The target, a universal stress protein A (UpsA) domain protein from Halorhabdus: MERGLFVVLEANETERELFREAAAYSAGHSAPLDVLRLVSPEDVESVDSVDVTSDIDRQDFVDPADHRFEAEVEAFIADAIDDPGDYDVRLEIAERGDRAEAVFDVAEDRGVDHVFLAGKRRSPTGKALFGDLTQEIILNFDGTITLSMD

The starting design, a 65-residue minibinder: NPKPIEVELIETAVFEVGGKRYTITLKQKKKVKDEEELKKFAGTPAFTMLMIVEQIIEHVEEKQQ

The site centres on a target strand running from Thr144 to Met149, which pairs with the binder's second strand through backbone hydrogen bonds. Lysines on that binder strand reach the target's acidic Glu17, Glu21 and Asp142. The binder's helix covers the target's hydrophobic Leu129, Phe130, Ile138 and Leu139, and hydrogen-bonds to its Arg121, Lys127 and Asn140.

Nothing here is measured in the lab: every structure and every effect is a computed prediction. Each mutant is made from, and compared with, the best design so far, called the incumbent. Substitutions are always in the binder.

If we introduce Ile24→Val and Gln55→Arg, we see looser predicted binding. In the starting design, Ile24 grazes target Ile138 and Ile145, while Gln55 lies against target Leu129 and hydrogen-bonds to the Lys127 backbone. The mutant cannot be placed reliably on the target, so there are no new contacts to explain the loss. The starting design stays.

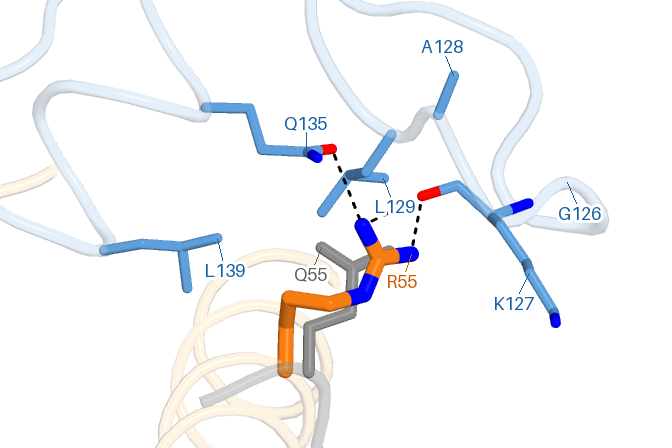
Gln55→Arg, with the old side chain in gray, the new in orange, and target residues including Lys127, Leu129 and Gln135 in blue. Here and below, any dashes link polar atoms that lie close in one sampled model; a bond that most other predictions lack is treated as absent in the text.

Predicted affinity after Pro45→Phe stands far above that of the incumbent. Proline at this helix position hardly reaches target Met149, whereas phenylalanine rests against it. An aromatic ring suits methionine's flexible, nonpolar side chain, and removing a proline may also help the helix. Elsewhere, binder Lys20 gains a salt bridge to target Asp142, Ile24 meets target Ile145, and Gln28 bonds to the backbone of target Asp150, although some contacts with target Phe130, Ile138 and Asn140 lapse. This mutant becomes the incumbent.

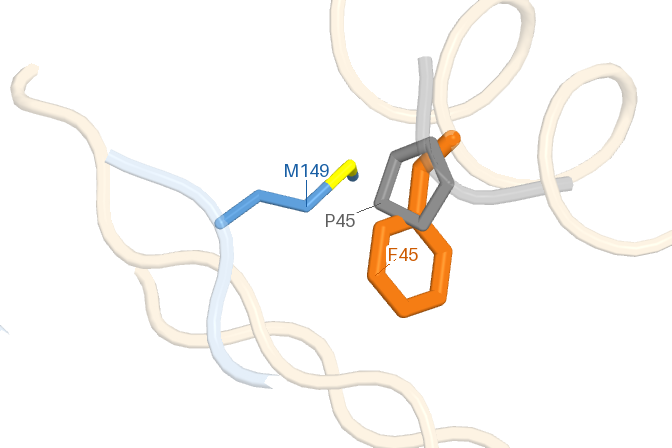
Pro45→Phe beside target Met149.

As for Ile24→Val with Gln55→Asn, the binder is predicted to end up binding far worse. Both side chains get shorter: the isoleucine that touches target Ile145, and the glutamine that reaches target Lys127, Leu129 and Gln135. Lost reach is a possible cause, but the modelled complex is too uncertain to show it or to apportion blame.

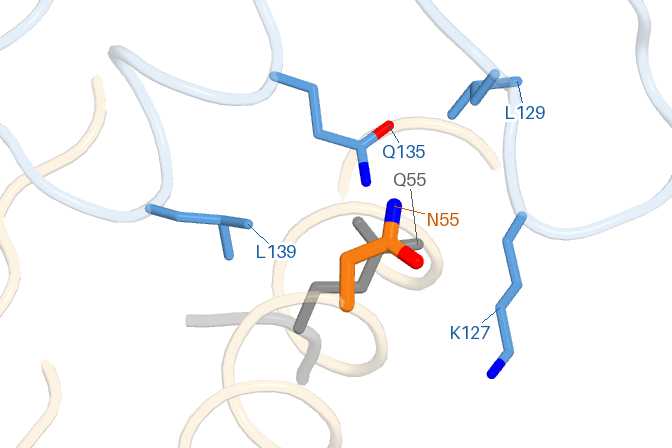
Gln55→Asn with target Lys127, Leu129, Gln135 and Leu139.

The mutant with Glu8→Trp and Gln55→Leu seemingly has lower affinity than the incumbent, as computed. Trp8 lies on target Glu17 and removes a negative charge near target Glu21. Leu55 touches target Gln135 and Leu139 but cannot make glutamine's hydrogen bonds, and binder Lys20 loses its salt bridge. These polar losses may outweigh the new packing.

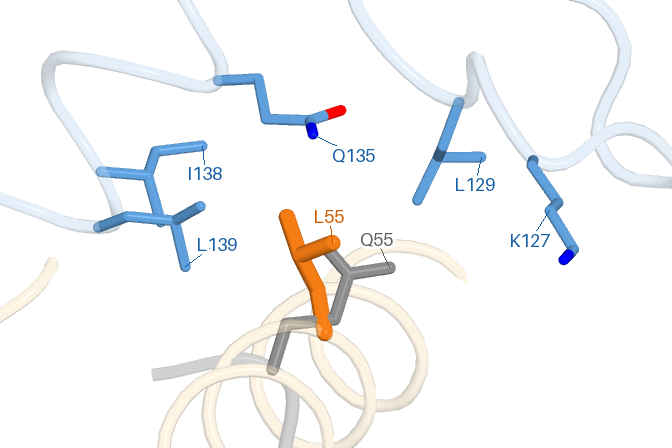
Gln55→Leu among target Lys127, Leu129, Gln135 and Leu139.

The prediction for Glu8→Ala with Lys29→Phe is greatly impaired binding. Ala8 makes no lasting contact, and Phe29 only brushes target Glu17, with which the lysine forms a salt bridge. Binder Leu26, Lys27 and Gln28 also lose contacts with target Leu147, Ser148 and Asp150, respectively, which suggests a disturbance along this end of the strand that goes beyond the charge pair.

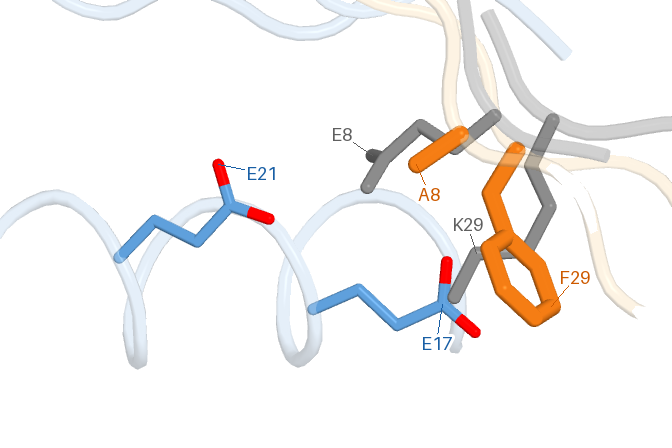
Lys29→Phe and Glu8→Ala with target Glu17 and Glu21.

If we introduce Tyr22→Lys and Thr25→Ile, we see tighter predicted binding. Where tyrosine only skims the target's Phe141–Gly143 loop, Lys22 forms a salt bridge with Asp142 and a hydrogen bond to the Phe141 backbone. Ile25 keeps threonine's backbone pairing and its contact with target Thr146. A positive charge beside an acidic loop is a plausible source of the gain, though neither substitution is made alone. Both pass into the new incumbent.

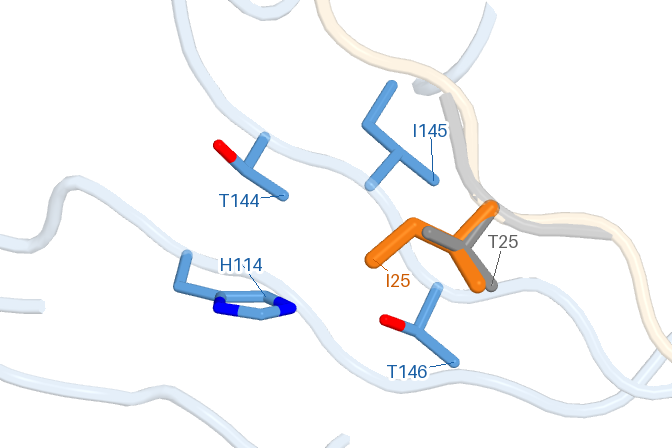
Thr25→Ile with target His114, Thr144, Ile145 and Thr146.

Computed affinity after Lys20→Arg and Thr23→Val stands about level with that of the incumbent. Arginine preserves the salt bridge to target Asp142. Valine, shaped much like threonine, still sits on target Thr144 and pairs with the Ile145 backbone, so the hydroxyl appears dispensable. As with any tie, the incumbent is kept.

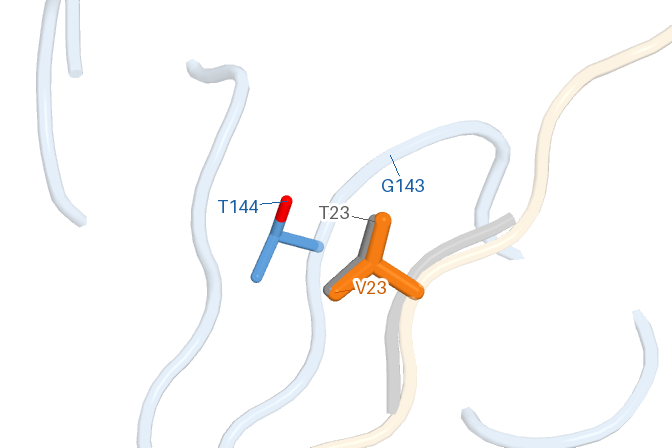
Thr23→Val next to target Gly143 and Thr144.

As for Gln28→Met with Met51→Ser, the binder is expected to bind worse. Met28 still touches target Met149 but gives up the hydrogen bond to the Asp150 backbone. Ser51 stays against target Leu129, yet binder Ile52 and Gln55 come away from that leucine, and Phe45 leaves target Met149. Either the missing bond or the looser helix packing could be responsible.

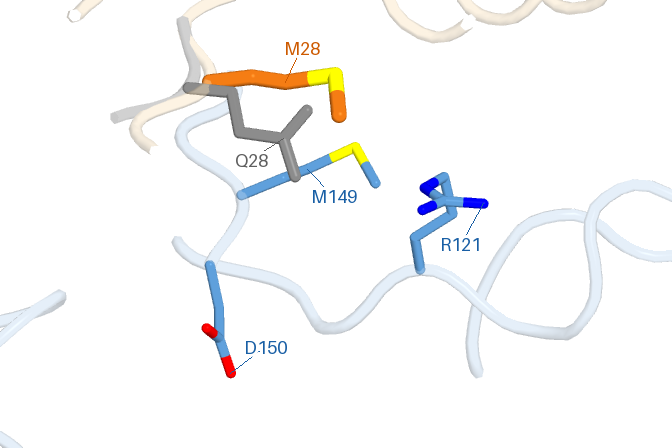
Gln28→Met with target Arg121, Met149 and Asp150.

With Lys27→Val and Gln28→Met, modelled affinity appears lower than the incumbent's. Val27 keeps the backbone pairing and touches target Ser148, but has no charge to offer target Glu21. Met28 again lacks the bond to target Asp150, and binder Leu26, Phe45 and Thr48 all lose hold of target Met149. Suspicion falls on Met28, which is shared with the previous mutant, but it is not isolated in either.

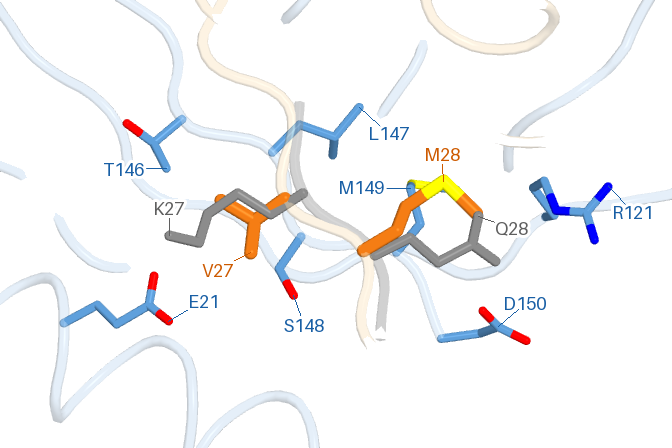
Lys27→Val and Gln28→Met with target residues including Glu21, Ser148, Met149 and Asp150.

The prediction for Lys22→Arg with Lys29→Glu is essentially unaltered binding. Arg22 lies against target Asp142 without the salt bridge, and its hydrogen bond moves from the Phe141 backbone to that of Leu139. Glu29 puts a like charge where lysine pairs with target Glu17. The contacts look poorer than the outcome, so these salt bridges may contribute little, as is common for charges exposed to water.

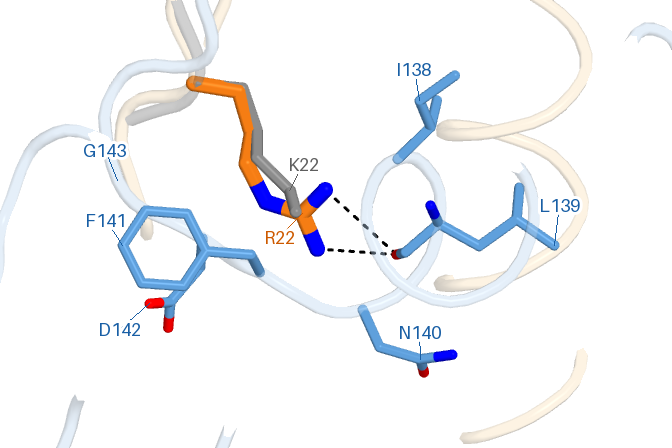
Lys22→Arg beside the target stretch from Ile138 to Gly143.

If we introduce Ile25→Val, predicted binding holds steady. Valine keeps the backbone bonds to target Ile145 and Leu147 and the contact with Thr146. Both side chains are β-branched and suit a strand, and isoleucine's extra carbon seems unnecessary.

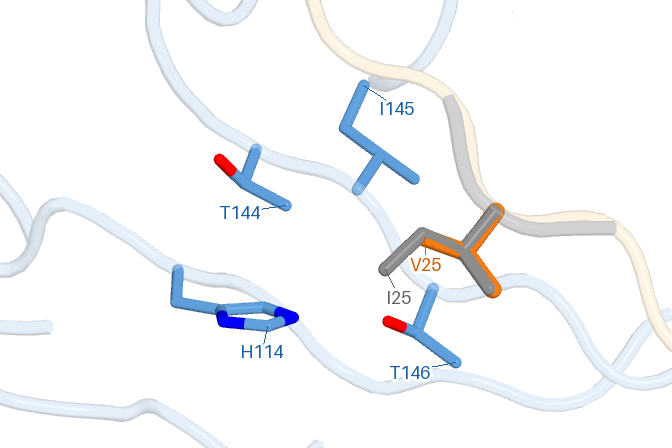
Ile25→Val with target His114, Thr144, Ile145 and Thr146.

Expected affinity after Val14→Asp and Ala42→Val stands roughly level with the incumbent's. Position 14 is on the binder's first strand and position 42 on its helix. Neither makes sustained contact with the target before or after, which probably explains why even a new charge is tolerated.

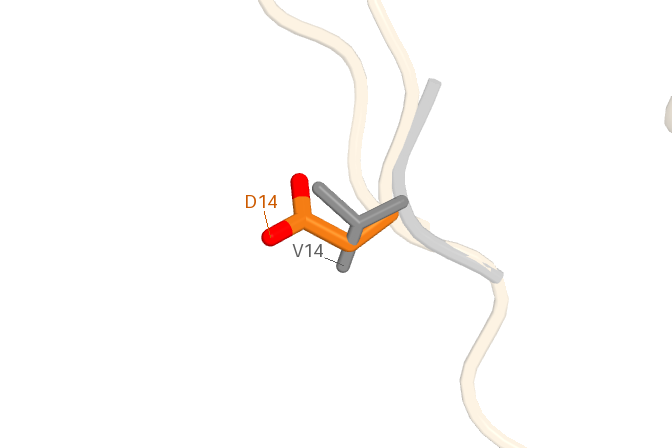
Val14→Asp, with no target residue near enough to be drawn.

As for Leu26→Lys, the binder ends up binding worse in the prediction. Lysine's long stem still lies on target Leu147 and Met149, as leucine does, but binder Phe45 loses its contact with Met149. A charged group probably sits poorly in this nonpolar cluster, and a new bond from binder Lys22 to the backbone of target Ile138 does not make up for it.

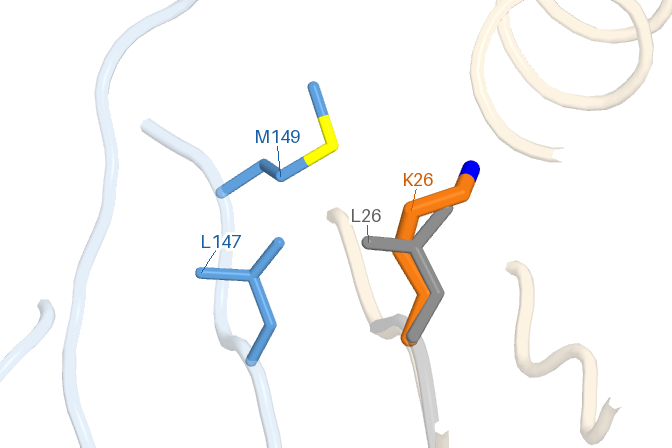
Leu26→Lys against target Leu147 and Met149.

The Ile24→Tyr mutant's computed affinity is, it seems, far lower than the incumbent's. Tyrosine retains isoleucine's contact with target Ile145, adds packing on Ile138 and hydrogen-bonds to that residue's backbone, while binder His59 loses packing against target Asn140. The contacts do not explain so large a drop. One possibility is that the ring is too bulky for this spot.

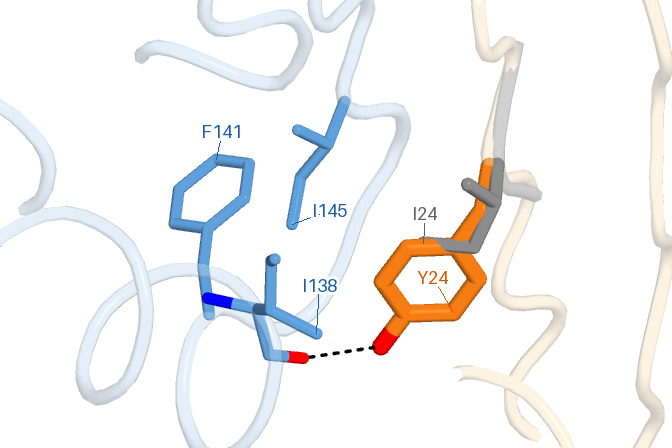
Ile24→Tyr among target Ile138, Phe141 and Ile145.

The prediction for Leu26→Asn is severely impaired binding. The polar asparagine scarcely meets target Leu147 and Met149, which leucine covers. The binder's helix contacts shift too: Phe45 and Thr48 leave target Met149 and Ile52 leaves target Leu129, while Phe47 finds target Pro124 and Thr48 finds target Phe130. As with lysine, a polar group here appears to upset the surrounding hydrophobic packing.

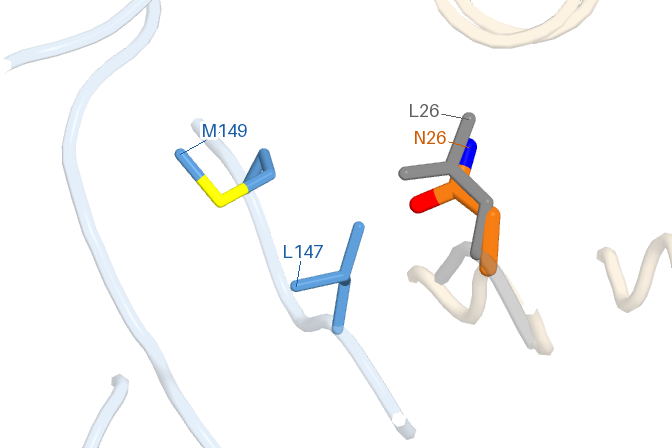
Leu26→Asn with target Leu147 and Met149.

If we introduce Arg21→Ile and Leu26→Val, we see steady predicted binding. Position 21 has no persistent target contact in either form. Val26 lets go of target Leu147 but stays on Met149, as does binder Phe45, so a smaller nonpolar residue seems adequate.

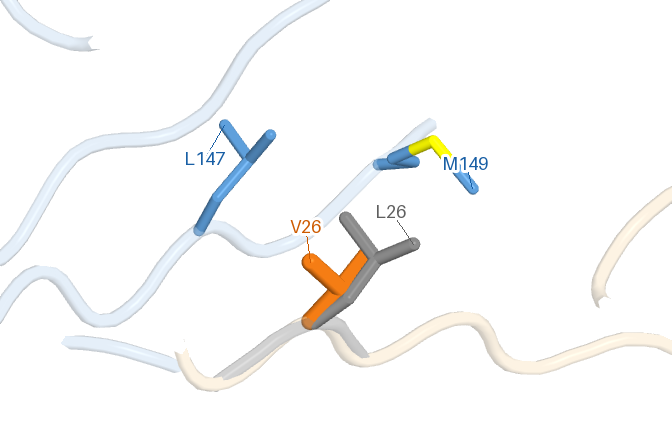
Leu26→Val with target Leu147 and Met149.

Modelled affinity after Leu26→Gly stands about level with that of the incumbent. Glycine makes almost no contact with target Leu147 and Met149, and binder Thr48 and Ile52 lose some packing. Binder Lys29 takes over from Gln28 in bonding to target Asp150, which may compensate, and Phe45 remains on target Met149. This suggests that lysine and asparagine at position 26 cost more through the polar groups they bring than through the removal of leucine.

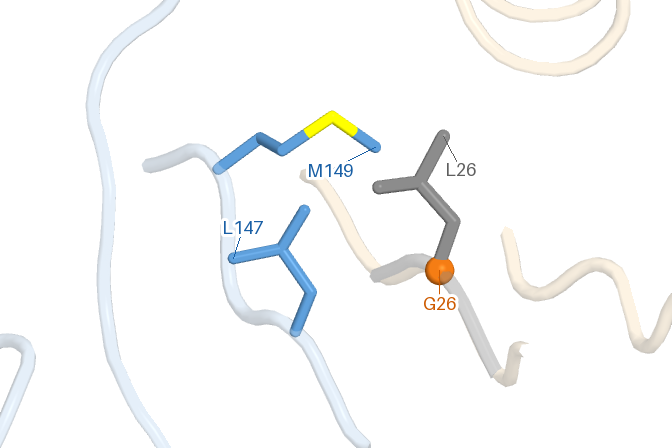
Leu26→Gly with target Leu147 and Met149.

As for Gln55→Lys with His59→Arg, the binder is predicted to bind about as well as before. Lys55 keeps the contacts with target Lys127 and Leu129 but drops the bond to Gln135. Arg59, like histidine, touches target Leu139 and bonds to Asn140, and it adds a salt bridge to Glu136. Gains and losses may cancel.

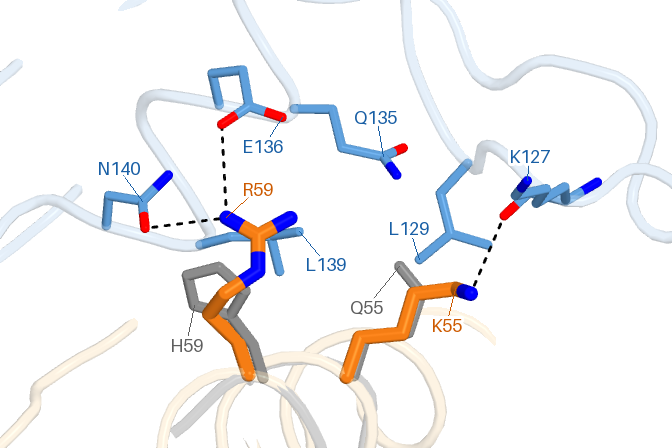
Gln55→Lys and His59→Arg with target Lys127, Leu129, Gln135, Glu136, Leu139 and Asn140.

With Glu8→Ala and Thr48→Ser, computed affinity looks much the same as the incumbent's. Serine preserves threonine's hydrogen bond to target Arg121 and its contact with Met149. Removing the negative charge near target Glu21 brings no evident benefit. Since Ala8 is tolerated here, Phe29 is the likelier cause of the earlier drop in which the two came together.

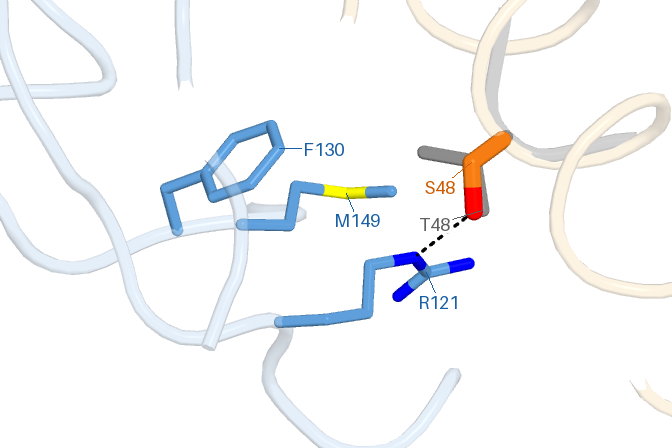
Thr48→Ser with target Arg121, Phe130 and Met149.

The best design overall carries Pro45→Phe, Tyr22→Lys and Thr25→Ile, and is predicted to bind far better than the start: NPKPIEVELIETAVFEVGGKRKTIILKQKKKVKDEEELKKFAGTFAFTMLMIVEQIIEHVEEKQQ

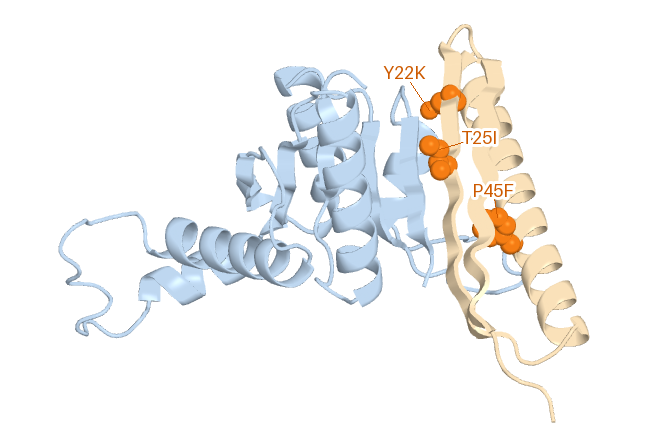
The whole final complex, with the target in pale blue, the binder in pale orange, and side chains that differ from the start as orange spheres.

The predictions favor a binder that pairs with the target's Ile145–Met149 strand through the backbone of positions 23, 25 and 27, with β-branched residues serving well at the first two. They also favor covering target Met149 with phenylalanine at binder position 45. That substitution gives the largest predicted gain, and every mutant that loses its contact fares worse. Nearby, position 26 accepts leucine, valine or even glycine, while position 24 is best left as isoleucine and position 28 as hydrogen-bonding glutamine.

Around this core, the favored designs have positive side chains at binder positions 20 and 22 facing target Asp142, and lysine at 27 facing target Glu21. On the helix, they keep a small hydroxyl residue at 48 for target Arg121, nonpolar residues at 51, 52 and 56 over the target's hydrophobic patch, glutamine or lysine at 55 to reach the backbone of target Lys127, and histidine or arginine at 59 for target Asn140.

The clearest things to avoid are lysine or asparagine at 26 and tyrosine at 24. Valine at 24, methionine at 28, phenylalanine at 29, and arginine, asparagine or leucine at 55 also accompany weaker predicted binding, though each is seen only alongside another substitution.